# Fitting a minibinder to the bS18 alanine N-acetyltransferase

The target is the enzyme that acetylates the N-terminal alanine of ribosomal protein bS18.

Target sequence: MTLADLPAVMVIEHESFTLPWSEEAFRNELTHNHFARYQIMEYRGETIGYAGMWTILDEAHVTNIAVRTAYRGRHLGEKLLRRMMDWAIELGMVRMTLEVRVSNIVARTLYEKMGFTPAGVRKGYYSDNHEDAIIMWCELPRSQSETGEGSEGSW

Starting binder, 82 residues: SREERERRRRERRERIERQKEQIRERLAIFSNPPEEDIEKVAREYLGQSSASINGEPVNPEKRLRYDKDTLERALARLEALQ

Structure prediction before any mutation:
């Protein structure tokens, strides 16, 4: 994701969320947060989704995953998260974390299928109804370049 | 070779120091005024009218505290590598 993608990303934000990020907040994330990694999903030249994470040391912390309403129900959110996991592996991350509402059984089931496991609870994390968040972690496989021995080969 | 190993050690040290600097710079967001202002800092950090992550309305003070703890733990791990 670059600054040139922001107009399309803002359309997705406003259609997807009642509390969208401002364009200025996204600009700050892309230009001033050295940990921020954001990716768009395109279909036939159209931006149809995006996902983001923070890469801090060896950990990837998922921030946002969004798919345009017209493209939902096609497993594209799962594909975005898989793409973010692959990118995290390339960047040398060894694990990934996300947060999810206790009541969101659908998302929790998907995340468990993808290898995430519950690791903690943040009490009253969501401000609308004081719902708890479940913190989930997934171990990431090593990249091919990391599994190379000390031979310095191009793996 | 010896030169190659020395170059790699230097590059690793430089990377660690850059990561420490980046974390300290991000933590500076939380160096603002006393505890009474933490809610103001959290709102500015997450945007003016909303504290949301992945479209969910999150408590801004809790989010800020969590992000701060994550960064502080990361900094401590980097400092222990010396």
């Amino acid at each position: 994701m670059t600054l040139a993608d922001l107009p399309a990303v803002m359309v997705i934000e406003h259609e997807s969320f009642t509390l969208p990020w401002s364009e200025e907040a996204f600009r700050n994330e892309l230009t001033h947060n050295h940990f921020a990694r954001y990716q768009i999903m395109e279909y036939r030249g159209e931006t149809i989704g995006y996902a983001g994470m923070w890469t801090i040391l060896d950990e990837a912390h998922v921030t946002n995953i969004a798919v345009r309403t017209a493209y939902r129900g096609r497993h594209l959110g799962e594909k975005l998260l898989r793409r973010m996991m692959d990118w995290a592996i390339e960047l040398g991350m060894v694990r990934m974390t996300l947060e999810v509402r206790v009541s969101n059984i659908v998302a929790r089931t998907l995340y468990e299928k993808m290898g995430f496991t519950p690791a903690g609870v943040r009490k009253g994390y969501y401000s609308d109804n004081h719902e708890d968040a479940i913190i989930m972690w997934c171990e990431l496989p090593r990249s091919q370049s990391e599994t190379g021995e000390g031979s310095e080969g191009s793996w | 070779s010896r030169e190659e190993r020395e170059r790699r050690r230097r590059e690793r040290r430089e990377r660690i120091e850059r990561q420490k600097e980046q974390i300290r710079e991000r933590l500076a967001i939380f160096s603002n005024p006393p505890e009474e202002d933490i809610e103001k800092v959290a709102r500015e950090y997450l945007g003016q009218s909303s504290a949301s992550i992945n479209g969910e309305p999150v408590n801004p003070e809790k989010r800020l505290r969590y992000d701060k703890d994550t960064l502080e733990r990361a900094l401590a791990r980097l400092e222990a590598l010396q």

The site spans the target's loop around F35, strand residues including W54 and H61, and the loop from R122 to D128. The binder meets it with its first and third helices and the long loop preceding the third. All structures and outcomes here are computed from predicted interfaces, not measured.

## 1. Position 55

The first mutant changes G to R at position 55 and ranks level with the start. The loop glycine only grazes the target's F17, whereas arginine lies against F17 and W21 and forms a salt bridge with E13. Binder R26 meanwhile loses the target's N33 and W54, which may offset the gain. Glycine stays.

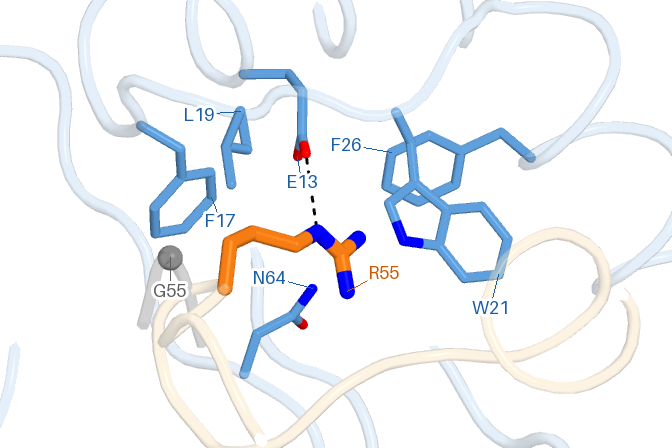
G to R at position 55 near target E13, F17 and W21, with the old side chain gray, the new orange and target residues blue. Dashes in these pictures mark polar contacts in a single prediction; the text counts only contacts that most of the models share.

## 2. Positions 48, 56 and 69

With Q to P at position 48, E to D at position 56 and D to E at position 69, computed binding goes up. Proline rests on the target's W21, where glutamine had no steady partner, and may stiffen the loop. The shorter acid at 56 keeps its salt bridge to target R101, though it sits near the like-charged D128. Position 69 makes no lasting contact either way. Credit cannot be divided, and all three edits enter the running best.

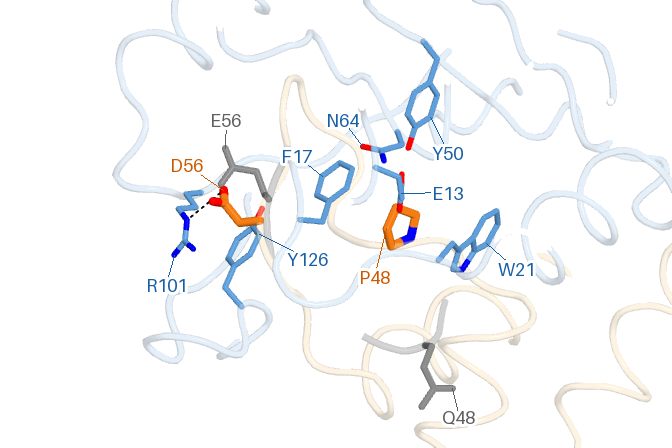
Q to P at position 48 and E to D at position 56 near target W21, R101 and Y126, with the old binder laid onto the new pose.

## 3. Positions 46 and 59

Changing L to P at position 46 and N to L at position 59 outperforms the running best in silico. Leucine 46 lay against the target's W54; proline instead meets W21, A25 and E29, perhaps seating the loop better. Position 59 keeps its backbone hydrogen bond to target Y125 and adds packing against S127. Both edits are carried forward.

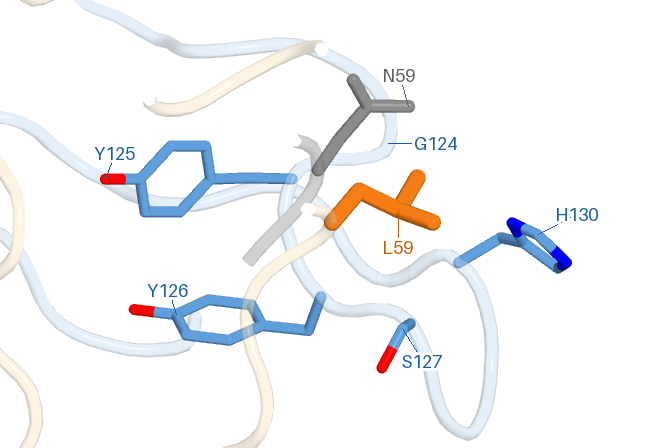
N to L at position 59 beside target Y125, Y126 and S127.

## 4. Positions 39, 66 and 78

This mutant combines E to D at position 39, Y to W at position 66 and L to Y at position 78, and ranks far lower. The shortened acid in helix 2 loses the target's L19. In helix 3, tryptophan still meets target R122 and Y125, while tyrosine adds D58 to the existing L57 contact. The pose shifts, possibly to accommodate the larger rings, and the edits are dropped.

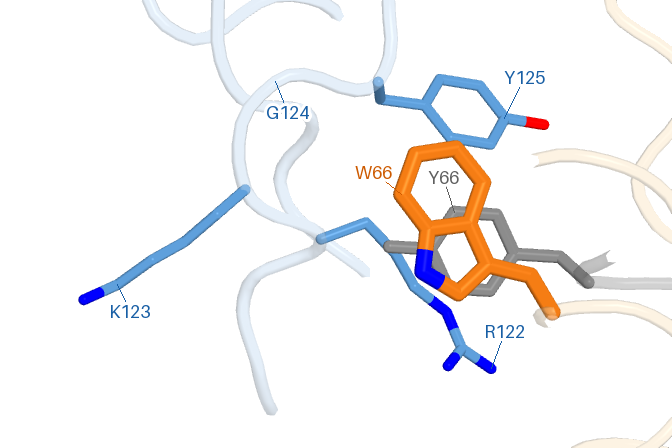
Y to W at position 66 beside target R122 and Y125.

## 5. Positions 52, 53 and 66

Computed binding goes down with S to F at position 52, I to A at position 53 and Y to I at position 66. Phenylalanine gains the target's W21, where serine only skimmed the surface, but alanine gives up isoleucine's packing on I65 and Y111. Position 66 keeps its partners. Lost nonpolar contact may contribute, though no edit is isolated.

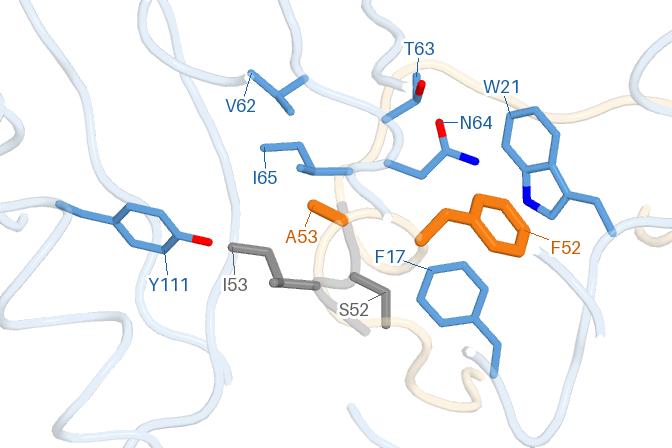
S to F at position 52 and I to A at position 53 near target W21, I65 and Y111.

## 6. Positions 48, 51 and 78

Together, P to S at position 48, A to S at position 51 and L to I at position 78 underperform badly in silico. Proline 48, by now against the target's W54 and H61, gives way to a serine that holds only W54. Position 51 loses its backbone hydrogen bond to target T63, while isoleucine 78 keeps L57 and adds W155. A loosened loop is a plausible explanation.

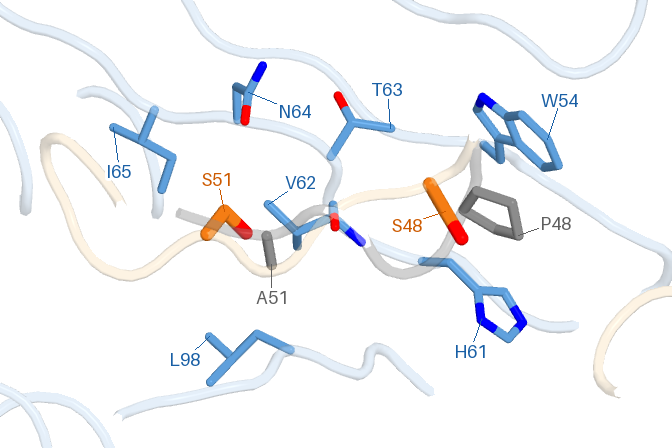
A to S at position 51 and P to S at position 48 near target W54, H61 and T63.

## 7. Positions 39, 71 and 78

Next come E to A at position 39, L to F at position 71 and L to E at position 78, and the mutant ranks far lower. No reliable pose emerges, so the new contacts are unknown. Previously, position 39 touched the target's L19, 71 brushed W54 and I56, and 78 lay on L57. A charge beside that leucine, or crowding at 71, could be responsible.

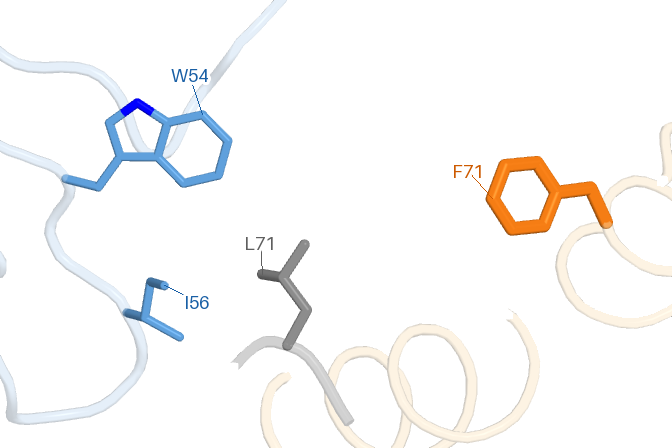
L to F at position 71 near target W54 and I56, with the mutant laid onto the earlier pose.

## 8. Position 22

A single edit, Q to L at position 22, ranks higher. This helix 1 glutamine hydrogen-bonded to the target's N33 and the backbone of H34. Leucine gives up those bonds but still lies against H34 and F35, suggesting that these rings favor a nonpolar neighbor. Binder I16 and Q19 also pick up target W155. This becomes the running best.

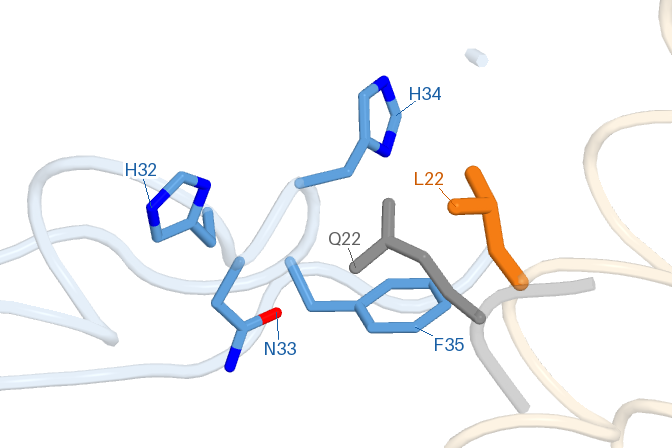
Q to L at position 22 beside target N33, H34 and F35.

## 9. Position 23

Computed binding drops sharply with I to R at position 23. Isoleucine rests on the target's F35, and with arginine the complex can no longer be placed with confidence. A long, charged side chain probably substitutes poorly for compact hydrophobic packing here.

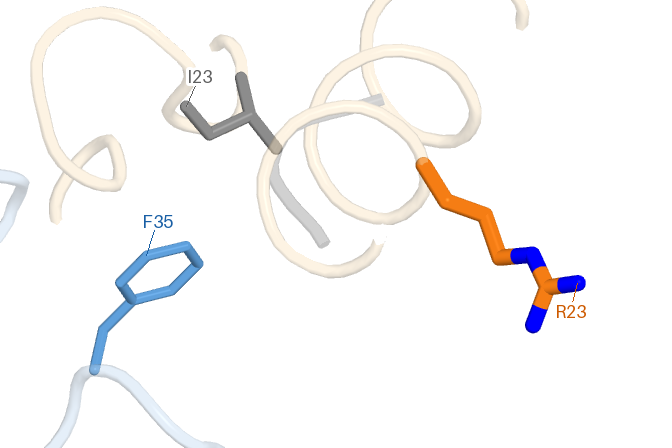
I to R at position 23 beside target F35, with the mutant laid onto the earlier pose.

## 10. Positions 23 and 48

Pairing I to T at position 23 with P to Y at position 48 also ranks far lower. The smaller, more polar threonine hardly reaches the target's F35. Tyrosine retains target W54 but loses proline's contacts with I56 and H61. Both edits thin out the packing, so either could account for the decline.

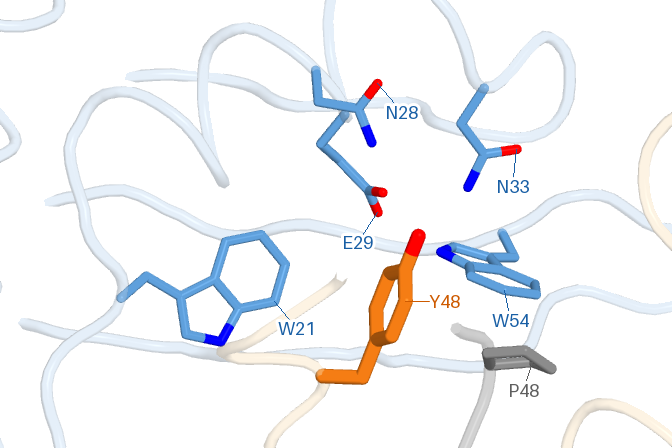
P to Y at position 48 near target W21, N33 and W54, with the old binder laid onto the new pose.

## 11. Position 59

Trimming L to A at position 59 leaves the ranking essentially unchanged. Packing on the target's S127 disappears, but the backbone hydrogen bond to Y125 survives. The main chain seems to matter more than the side chain here. Leucine is retained.

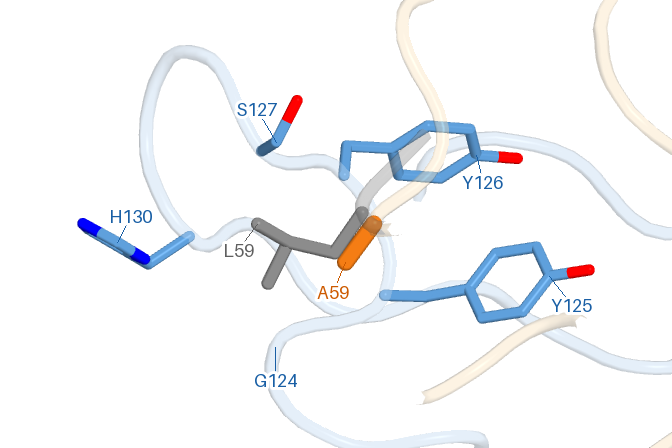
L to A at position 59 beside target Y125 and S127.

## 12. Positions 49 and 53

With S to N at position 49 and I to L at position 53, computed binding holds steady. Asparagine preserves serine's hydrogen bond to the target's R122 and adds a backbone-mediated one with Y125. Leucine settles against target I65, which isoleucine now only grazes, but binder S50 loses hydrogen bonds to target E99. The trade looks even, and the running best stands.

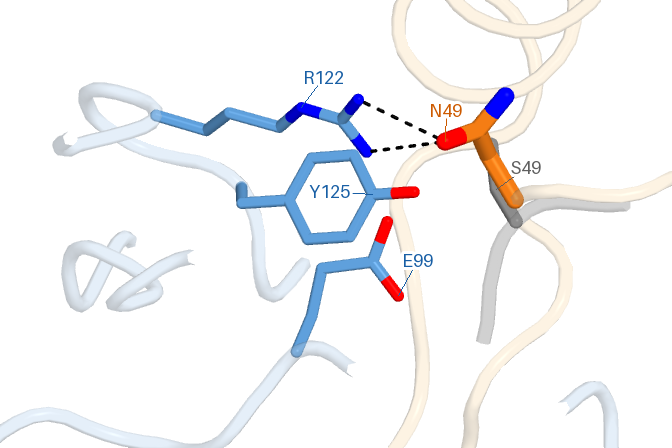
S to N at position 49 near target E99, R122 and Y125.

## 13. Positions 39, 46 and 49

The combination of E to D at position 39, P to N at position 46 and S to F at position 49 underperforms by a wide margin in silico. Position 39 loses an already marginal touch on the target's L19. Asparagine only brushes target P20 and W21, where proline sat against W21, A25 and E29. Phenylalanine cannot hydrogen-bond to R122 and finds no other partner. The loop losses are the likelier causes.

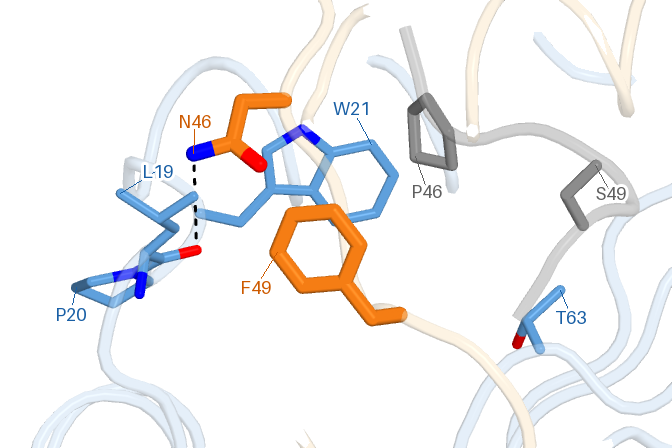
P to N at position 46 and S to F at position 49 near target P20, W21 and T63, with the old binder laid onto the new pose.

## 14. Positions 16, 22 and 49

This mutant carries I to F at position 16, L to M at position 22 and S to I at position 49, and computed binding falls steeply. Phenylalanine leaves the target's W155 and scarcely reaches L57. Methionine keeps H34 and F35 and adds N33. Isoleucine lies against target R122 and Y125 but cannot replace serine's hydrogen bond. Binder R12 also loses its salt bridge to target E152, so several losses may add up.

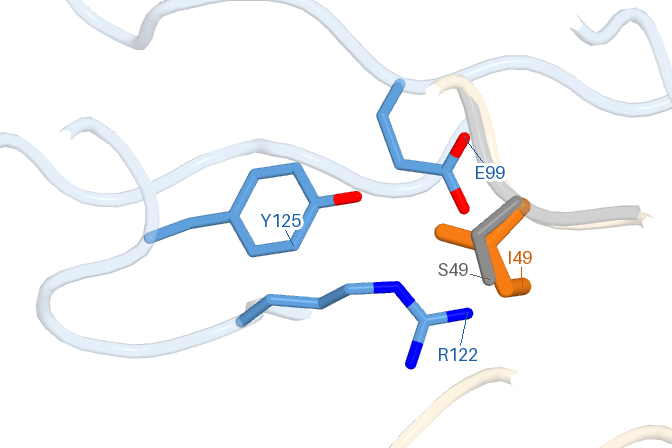
S to I at position 49 near target E99, R122 and Y125.

## 15. Positions 49 and 66

Here S to N at position 49 accompanies Y to R at position 66, and the result ranks far lower. Arginine forms a salt bridge with the target's E99 and a hydrogen bond with Y125, replacing tyrosine's packing on that ring, and remains beside the positive R122. Asparagine abandons target R122 for E13, F17, W21 and N64. Since asparagine was tolerated in mutant 12, suspicion falls on the arginine or the pairing.

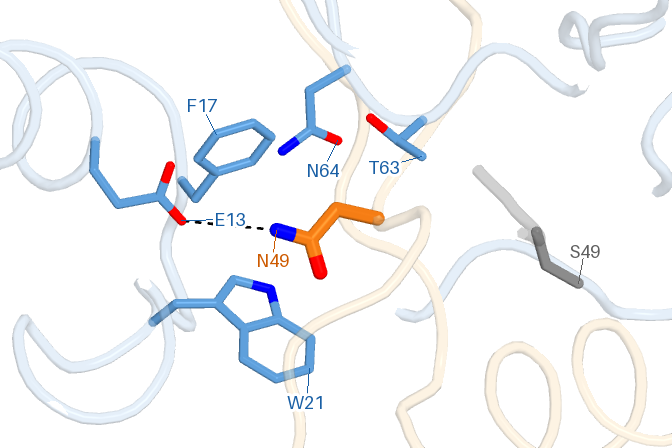
S to N at position 49 near target E13, F17, W21 and N64, with the old binder laid onto the new pose.

## 16. Position 51

Substituting A to N at position 51 makes no appreciable difference in silico. The backbone hydrogen bond to the target's N64 goes, but the pairing with T63 persists, perhaps enough to hold the loop. Alanine stays.

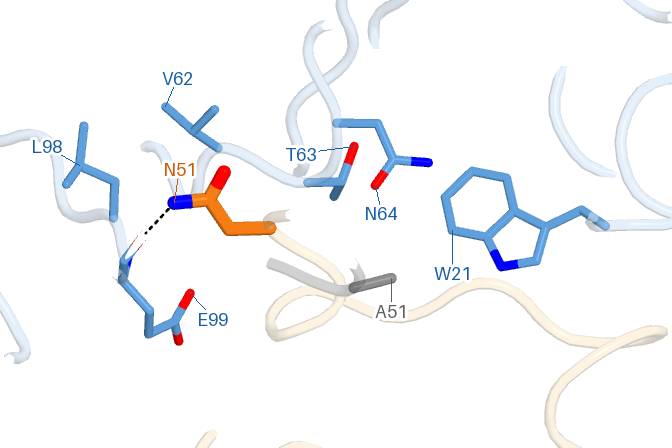
A to N at position 51 beside target T63 and N64.

## 17. Positions 57 and 81

Changing P to I at position 57 and L to Y at position 81 ranks lower. Isoleucine keeps the hydrogen bonds to the target's S127 but trades packing on D128 for T18. Tyrosine loses leucine's faint contact with target E152 and W155, and binder I16 also leaves W155. These modest changes do not clearly explain the decline.

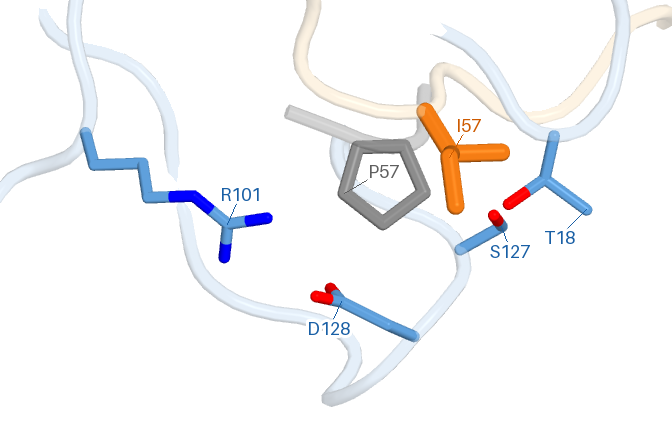
P to I at position 57 near target T18, S127 and D128.

## What the target wants

The best design is mutant 8, which retains the edits of mutants 2 and 3. It ranks far above the start, with a confidently predicted interface.

Final sequence: SREERERRRRERRERIERQKELIRERLAIFSNPPEEDIEKVAREYPGPSSASINGDPVLPEKRLRYDKETLERALARLEALQ

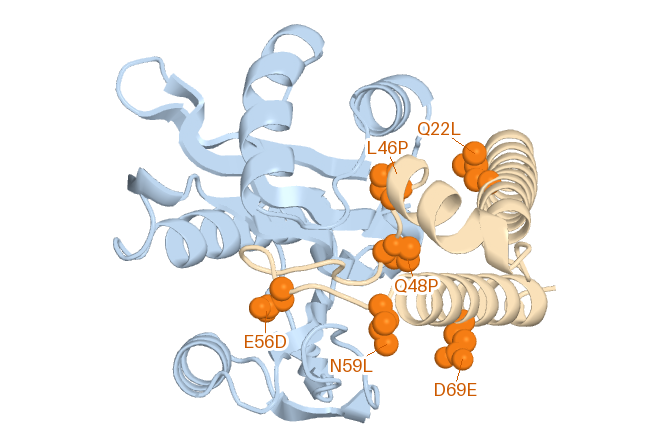
The final complex, with the target pale blue, the binder pale orange and side chains that differ from the start as orange spheres.

The predictions favor nonpolar side chains at binder positions 22 and 23, against the target's H34 and F35. Single edits make this the firmest lesson: leucine outranks glutamine at 22, and arginine is to be avoided at 23.

In the binder's loop, they favor prolines at 46 and 48, against target W21 and W54 respectively, and a small hydrogen-bonding residue at 49 for R122, though the evidence comes from combined edits. Binder positions 51 and 59 pair through their backbones with target T63 and Y125, and tolerate the side chains tried alone. Binder D56 supplies an acid for target R101.

In helix 3, the favored design keeps Y66 against target R122 and Y125, and L78 against L57. Every mutant altering either ranks lower, although always alongside other edits. Overall, the predictions argue against giving up nonpolar packing or the loop's prolines, and an added salt bridge does not by itself ensure a higher rank.